Mutating a minibinder against CyaY

We began with a helical minibinder of 74 residues that had no convincing predicted position on its target, the iron-sulfur cluster assembly protein CyaY from Myxococcia. Every structure here was computed, and every effect on binding was judged from those models rather than measured.

The target sequence: MAASKYRERARQTMTAIVSAFDDVDADDVDVEEAGDVIHLRFRGGSRCVINTQSPVEQIWLAGEGRGWHFSYDETHGKWVSDKDSDEELFAVIARITKNAVSIDLTF

The starting binder: SERERRFREAARRVRDVLGSGRPSPEEVRRVFRELAEAMRAAGKLEDVREHLEFARGFSEELFREALAGVREVL

Co-folded model of the target and the binder:
């Protein structure tokens, strides 16, 4: 049951991430989704990669030379970083995107 | 099984290095070599691609080191 709940939530989350870029010009951010990986390529050459990590029931993000591991917080309904409890998955993606191409994302 | 345990341990080491905040190129190369060995032993070598793509999110340098580690097994 827990693994099934994780998969459903992770799939919905990955879909929400891709959808957040629906109105973003591909010349500013090129979005590629393959399997359980989303690859963002920003104008200027920087990248952000998001993937699922089913064995630990997390979503991982690499960007700006850093890595984040997010676990689902059932109480607040958010994916929260295990290294910095104030960091939430969508907010980190929005910050990286704003830093790279000055675009304000909404989820 | 023993193959599954070795795979999980190798994957854990990759997670530890990539999650350290400042992954060294040498450590990245080593843990990706070990991951590739474990994945090949488990018949899952093609699954290493997802881990390589994640390393690319950090930097091209770390991607090159991760790939070099995988290539040592091939």
């Amino acid at each position: 049951m827990a693994a099934s709940k994780y998969r459903e939530r992770a799939r919905q989350t990955m879909t929400a991430i891709v959808s957040a870029f629906d109105d973003v010009d591909a010349d500013d951010v090129d979005v590629e989704e393959a399997g359980d990986v989303i690859h963002l390529r920003f104008r200027g050459g920087s990248r952000c990669v998001i993937n699922t990590q089913s064995p630990v029931e997390q979503i991982w993000l690499a960007g700006e030379g850093r890595g984040w591991h997010f676990s689902y917080d059932e109480t607040h309904g958010k994916w929260v970083s295990d290294k910095d409890s104030d960091e939430e998955l969508f907010a980190v993606i929005a910050r990286i995107t704003k830093n790279a191409v000055s675009i304000d994302l909404t989820f | 099984s023993e193959r599954e345990r070795r795979f999980r341990e190798a994957a854990r080491r990759v997670r530890d290095v990539l999650g350290s905040g400042r992954p060294s190129p040498e450590e990245v190369r080593r843990v990706f070599r070990e991951l590739a060995e474990a994945m090949r032993a488990a018949g899952k070598l093609e699954d290493v691609r997802e881990h390589l793509e994640f390393a690319r999110g950090f930097s091209e340098e770390l991607f090159r080191e991760a790939l070099a580690g995988v290539r040592e097994v091939l």

Each variant carried a single mutation in the binder, made on the current lead, meaning the best design up to that point.

1. G to N at position 19 made predicted binding weaker. This put a polar side chain in helix 1 where there had been none. Neither version could be placed reliably on the target, so we had no contacts to explain the difference, and the starting design remained the current lead.

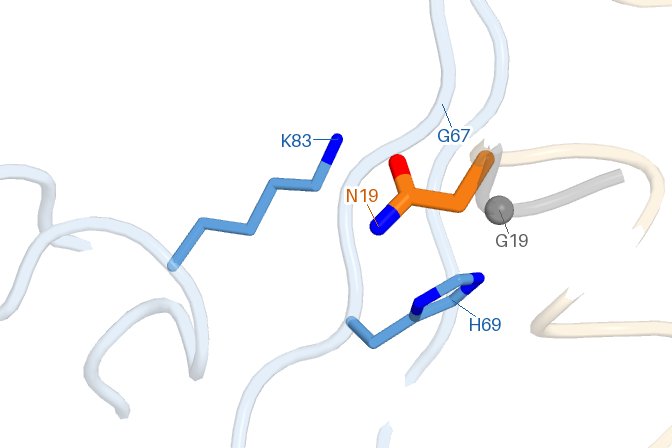
G to N at position 19, with the old residue in gray, the new one in orange and target G67, H69 and K83 in blue. Each close-up shows one of several predicted models, with close polar atoms joined by dashes; the text follows the consensus of the predictions, so the two can differ.

2. The A to I substitution at position 11 greatly enhanced predicted affinity for the target. The binder now settled into a definite position, with this helix 1 isoleucine resting against target P55, V56 and W60. Those two loop residues and a strand tryptophan offered a hydrophobic patch, which a larger, branched side chain probably filled better than alanine's methyl group. This variant became the current lead.

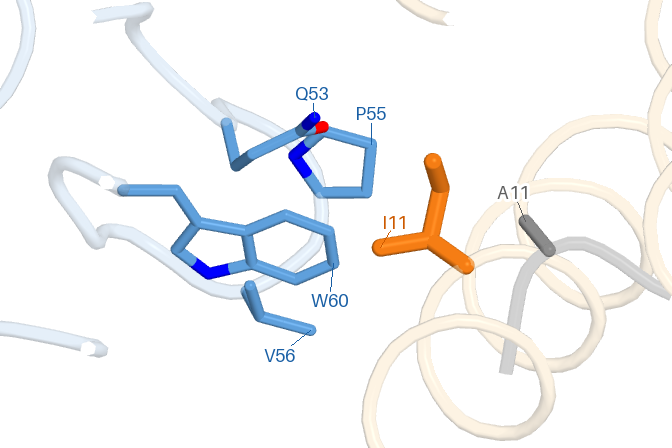
A to I at position 11, with target Q53, P55, V56 and W60.

3. The modelled affinity conferred by R to F at position 56 trailed that of the current lead by a wide margin. In helix 3, the arginine had lain against target R47 despite their shared positive charge. Phenylalanine touched target H39 and R47 and made a backbone hydrogen bond to the latter, while binder E53 and F58 picked up contacts with target V37 and G65, respectively. But binder E53 lost its hydrogen bond to target H39, and binder E60 its salt bridge to target R47. Those polar losses may have outweighed the new packing.

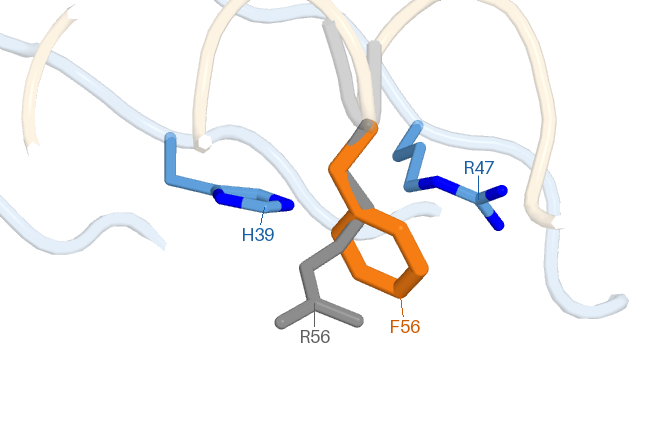
R to F at position 56, with target H39 and R47.

4. Predicted binding with F to S at position 58 worsened sharply. The ring, on helix 3, had covered target A62, R66 and G67, and with serine the binder no longer had a dependable placement. Alanine and glycine leave a strand surface open to a broad side chain, and a small, polar serine presumably could not cover it.

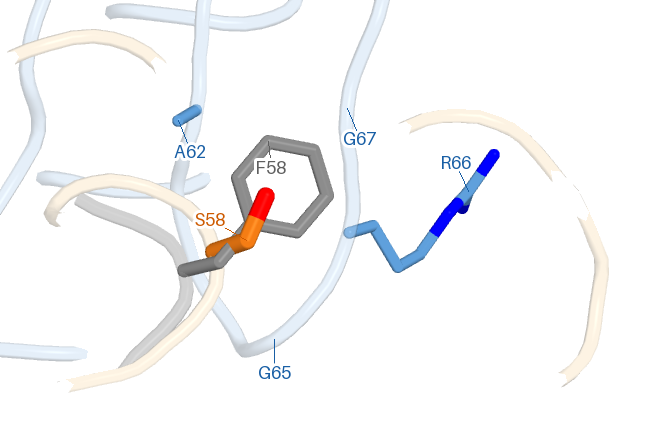
F to S at position 58, superimposed on the earlier design's pose, with target A62, G65, R66 and G67.

5. R to K at position 8 made essentially no difference to computed binding. Both side chains leaned from helix 1 onto target P55. Each has a long carbon stem ending in a positive charge, which apparently served equally well. With nothing gained, the current lead kept its arginine.

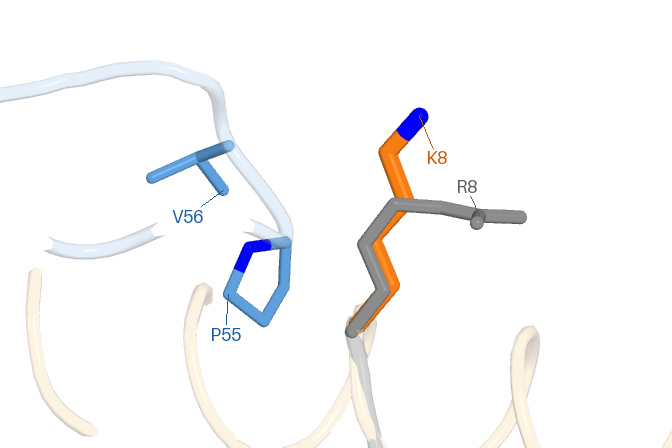
R to K at position 8, with target P55 and V56.

6. The R to Y substitution at position 12 reduced predicted affinity. The helix 1 arginine had only grazed target V56, whereas tyrosine made fuller contact with it. The contacts therefore did not explain the decline, and the tyrosine was dropped.

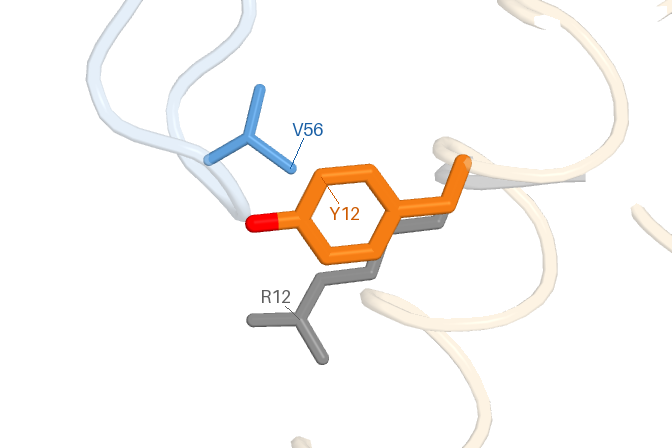
R to Y at position 12, with target V56.

7. The expected affinity with E to D at position 50 roughly equalled that of the current lead. The helix 3 glutamate had touched target V37 and hydrogen-bonded to the backbone of target D36, close to that residue's own negative charge. The shorter aspartate lost the bond but kept both the V37 contact and the like-charge pairing, suggesting that the bond had contributed little. Glutamate stayed.

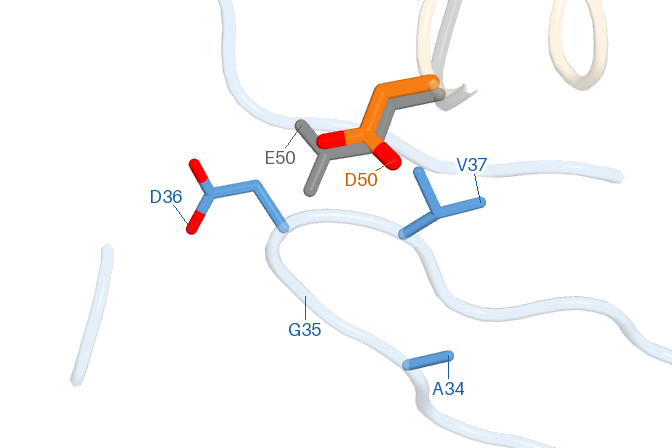
E to D at position 50, with target A34, G35, D36 and V37.

8. Modelled binding with I to E at position 11 became much worse. Isoleucine had nestled against target P55, V56 and W60, but glutamate left the binder's position uncertain. Burying a carboxylate on a nonpolar patch strips away its water with little in return. Taken together with the original alanine, this suggested that the site needed both bulk and hydrophobicity.

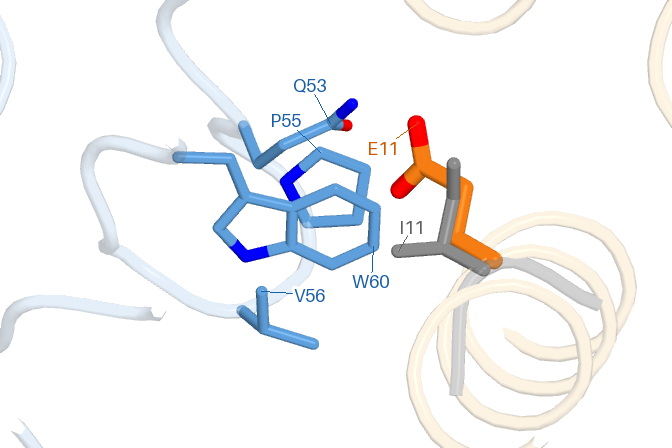
I to E at position 11, superimposed on the earlier design's pose, with target Q53, P55, V56 and W60.

9. F to L at position 7 made predicted binding far weaker. Phenylalanine in helix 1 had sat against target P55, which leucine scarcely reached. Although binder H51 gained packing with target Q53, binder V14 came away from target W60, and binder E53 lost its hydrogen bond to target H39. Aromatic rings pair well with proline, and this one may have helped hold the wider interface in register.

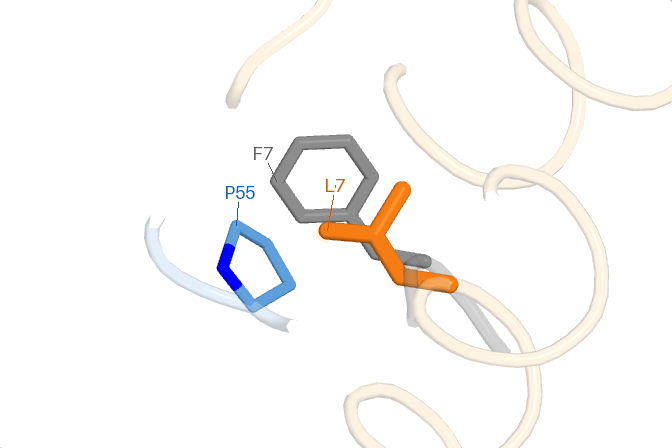
F to L at position 7, with target P55.

10. The R to Y substitution at position 56 greatly reduced computed affinity. Where arginine had rested alongside target R47, tyrosine gave no trustworthy arrangement of the complex to inspect. Since phenylalanine had also fared badly, a bulky, rigid ring seemed a poor replacement for the flexible arginine, with or without a hydroxyl group.

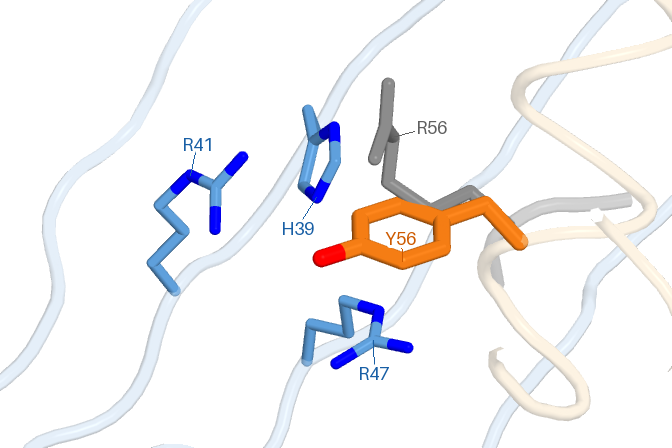
R to Y at position 56, with target H39, R41 and R47.

11. The predicted affinity conferred by F to A at position 54 fell far short of the current lead's. From helix 3, the phenylalanine had spread across target strand residues N51, W60, L61 and A62. With alanine, the binder had no well-defined place on the target, which suggested that the ring had been a main hydrophobic anchor.

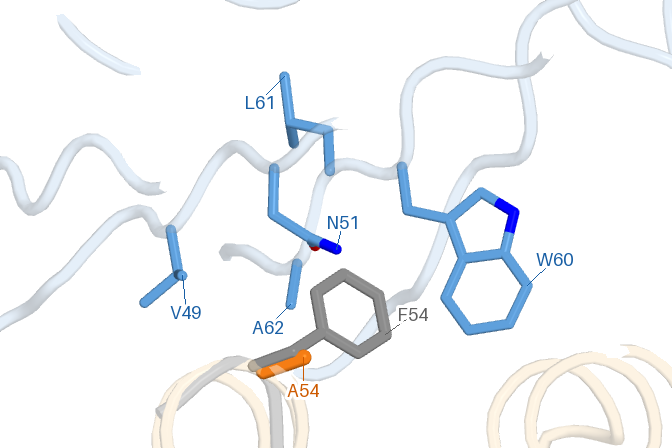
F to A at position 54, with target V49, N51, W60, L61 and A62.

12. Computed binding with E to L at position 53 held about level. The helix 3 glutamate had hydrogen-bonded to target H39. Leucine instead lay against target H39 and V49, and binder E50 gained a backbone hydrogen bond to target N51. The new contacts seemed to offset the lost bond, and the current lead was unchanged.

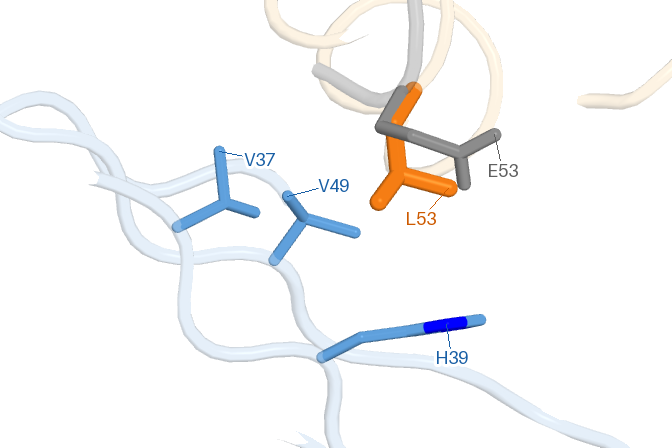
E to L at position 53, with target V37, H39 and V49.

13. H to N at position 51 made predicted binding stronger. Both residues hydrogen-bonded from helix 3 to target Q53, so the changes in contact lay elsewhere. Binder I11 now also reached target Q53 and binder F58 reached target G65, while binder F54 lost touch with the target's own N51. The smaller amide may have preserved the bond while letting the helices settle more snugly. This variant became the current lead, carrying I11 with it.

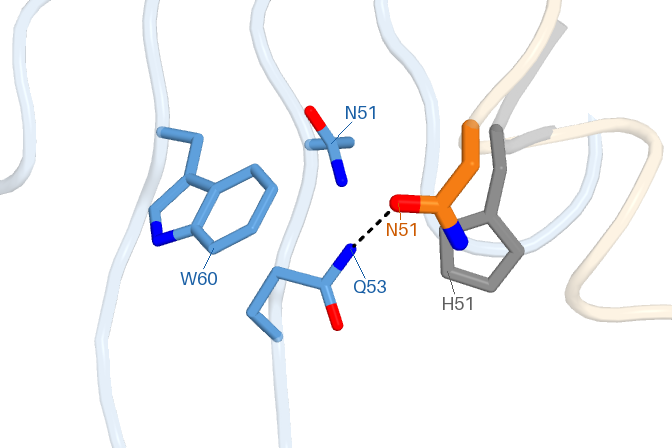
H to N at binder position 51, with target N51, Q53 and W60.

14. The E to P substitution at position 50 enhanced modelled affinity. Proline gave up glutamate's contacts with target D36, including the backbone hydrogen bond, but kept target V37 and added target N51. Unlike the aspartate tried earlier, it removed the negative charge beside D36. That relief, along with a compact nonpolar ring, plausibly accounted for the gain, even though proline is often costly in a helix. The mutation joined the current lead.

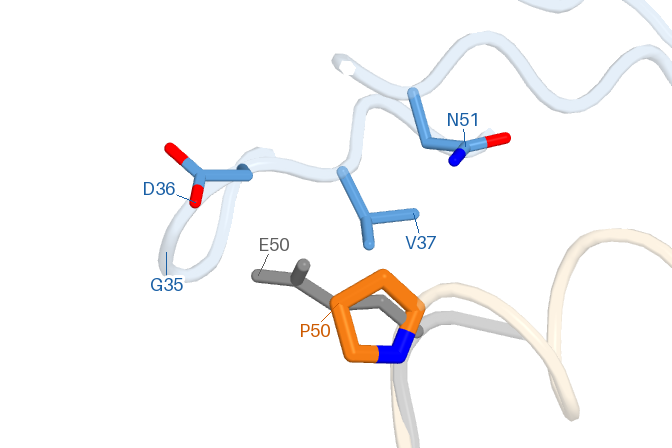
E to P at position 50, with target G35, D36, V37 and N51.

15. The computed affinity conferred by R to K at position 15 trailed that of the current lead. Both helix 1 side chains hydrogen-bonded to target Q58 and lay against target W60 and H69, and lysine even added a salt bridge to target D82. The contacts alone did not account for the loss. Possibly arginine's flat guanidinium group suited those aromatic neighbors better.

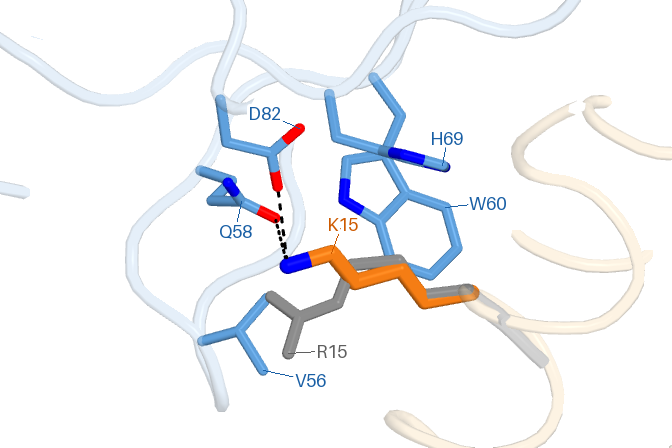
R to K at position 15, with target V56, Q58, W60, H69 and D82.

16. Predicted binding with E to K at position 53 worsened. Lysine kept glutamate's contact with target V37 but lost the hydrogen bond to target H39, and binder P50 slipped away from target N51. Leucine had been tolerated without that bond, perhaps because it packed against H39 and V49 instead. Lysine reversed the charge and offered no such compensation.

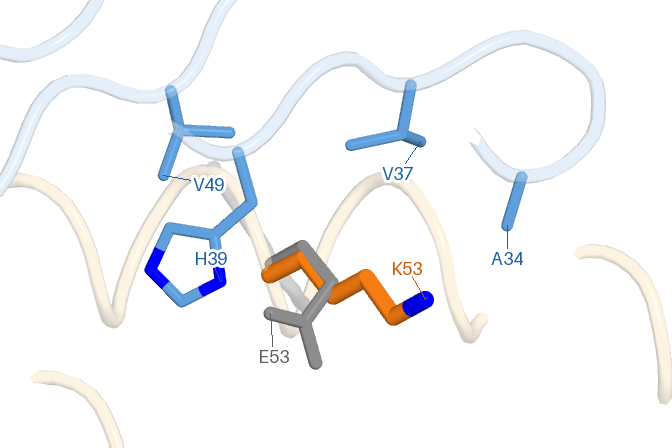
E to K at position 53, with target A34, V37, H39 and V49.

17. F to V at position 54 made modelled binding much weaker. The ring's contacts with target W60, L61 and A62 disappeared, leaving valine against only target N51, which binder P50 no longer touched. Both valine and alanine are nonpolar, so their results pointed to a need for phenylalanine's reach and broad face as well as its hydrophobicity.

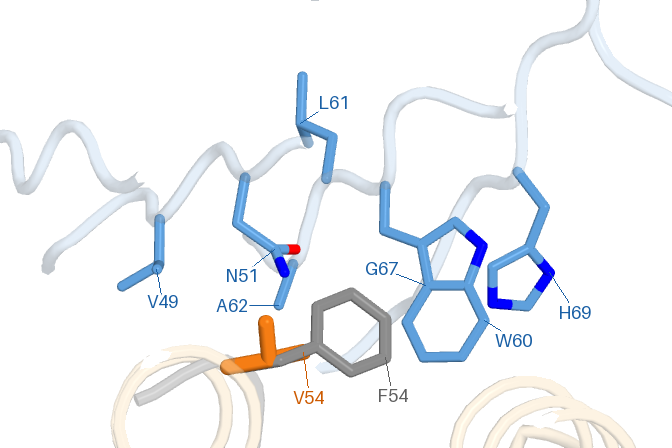
F to V at position 54, with target residues including N51, W60, L61 and A62.

18. The R to A substitution at position 56 reduced predicted affinity. Alanine removed the like-charge pairing with target R47, but it also hardly reached that residue. Arginine's packing was probably worth more than the repulsion cost, perhaps because binder E60, in helix 4, supplied a countercharge to R47. The current lead kept its arginine.

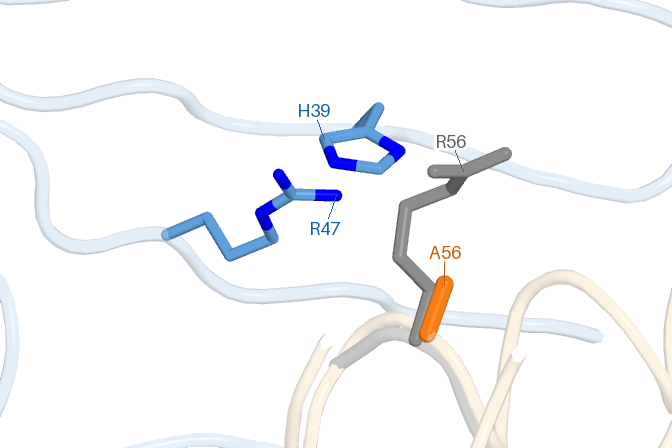
R to A at position 56, with target H39 and R47.

The best design overall was therefore variant 14, which combined A to I at position 11, H to N at position 51 and E to P at position 50. It had a confidently modelled interface and was predicted to bind far better than the starting design.

The final binder: SERERRFREAIRRVRDVLGSGRPSPEEVRRVFRELAEAMRAAGKLEDVRPNLEFARGFSEELFREALAGVREVL

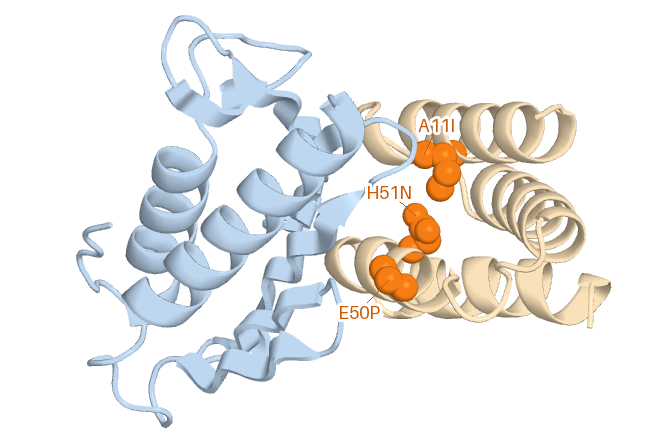
The whole final complex, with the target in pale blue, the binder in pale orange and the side chains that differ from the start as orange spheres.

So what did this target want from a binder? Above all, the predictions favored hydrophobic cover for its strands around W60 and the neighboring loop. That meant a bulky aliphatic residue at binder position 11, against target P55, V56 and W60, and phenylalanines at binder positions 7, 54 and 58, against target P55, W60 to A62, and G65 to G67, respectively.

Around that core, they favored asparagine at binder position 51 to bond with target Q53, an uncharged proline at 50 against target V37, and arginines at 15 and 56, beside target W60 and R47. Binder E60 supplied a salt bridge and binder R49 a hydrogen bond to the backbone of target A34, though neither was tested by mutation. There was some freedom at binder position 8, which accepted lysine, and at 53, which accepted leucine.

The predictions argued against shrinking the binder's three interface phenylalanines, putting an acid at 11, an aromatic ring at 12 or 56, alanine at 56, or lysine at 15 or 53. An added contact or a removed repulsion was not enough by itself to improve predicted binding, so each had to be weighed against what happened across the rest of the interface.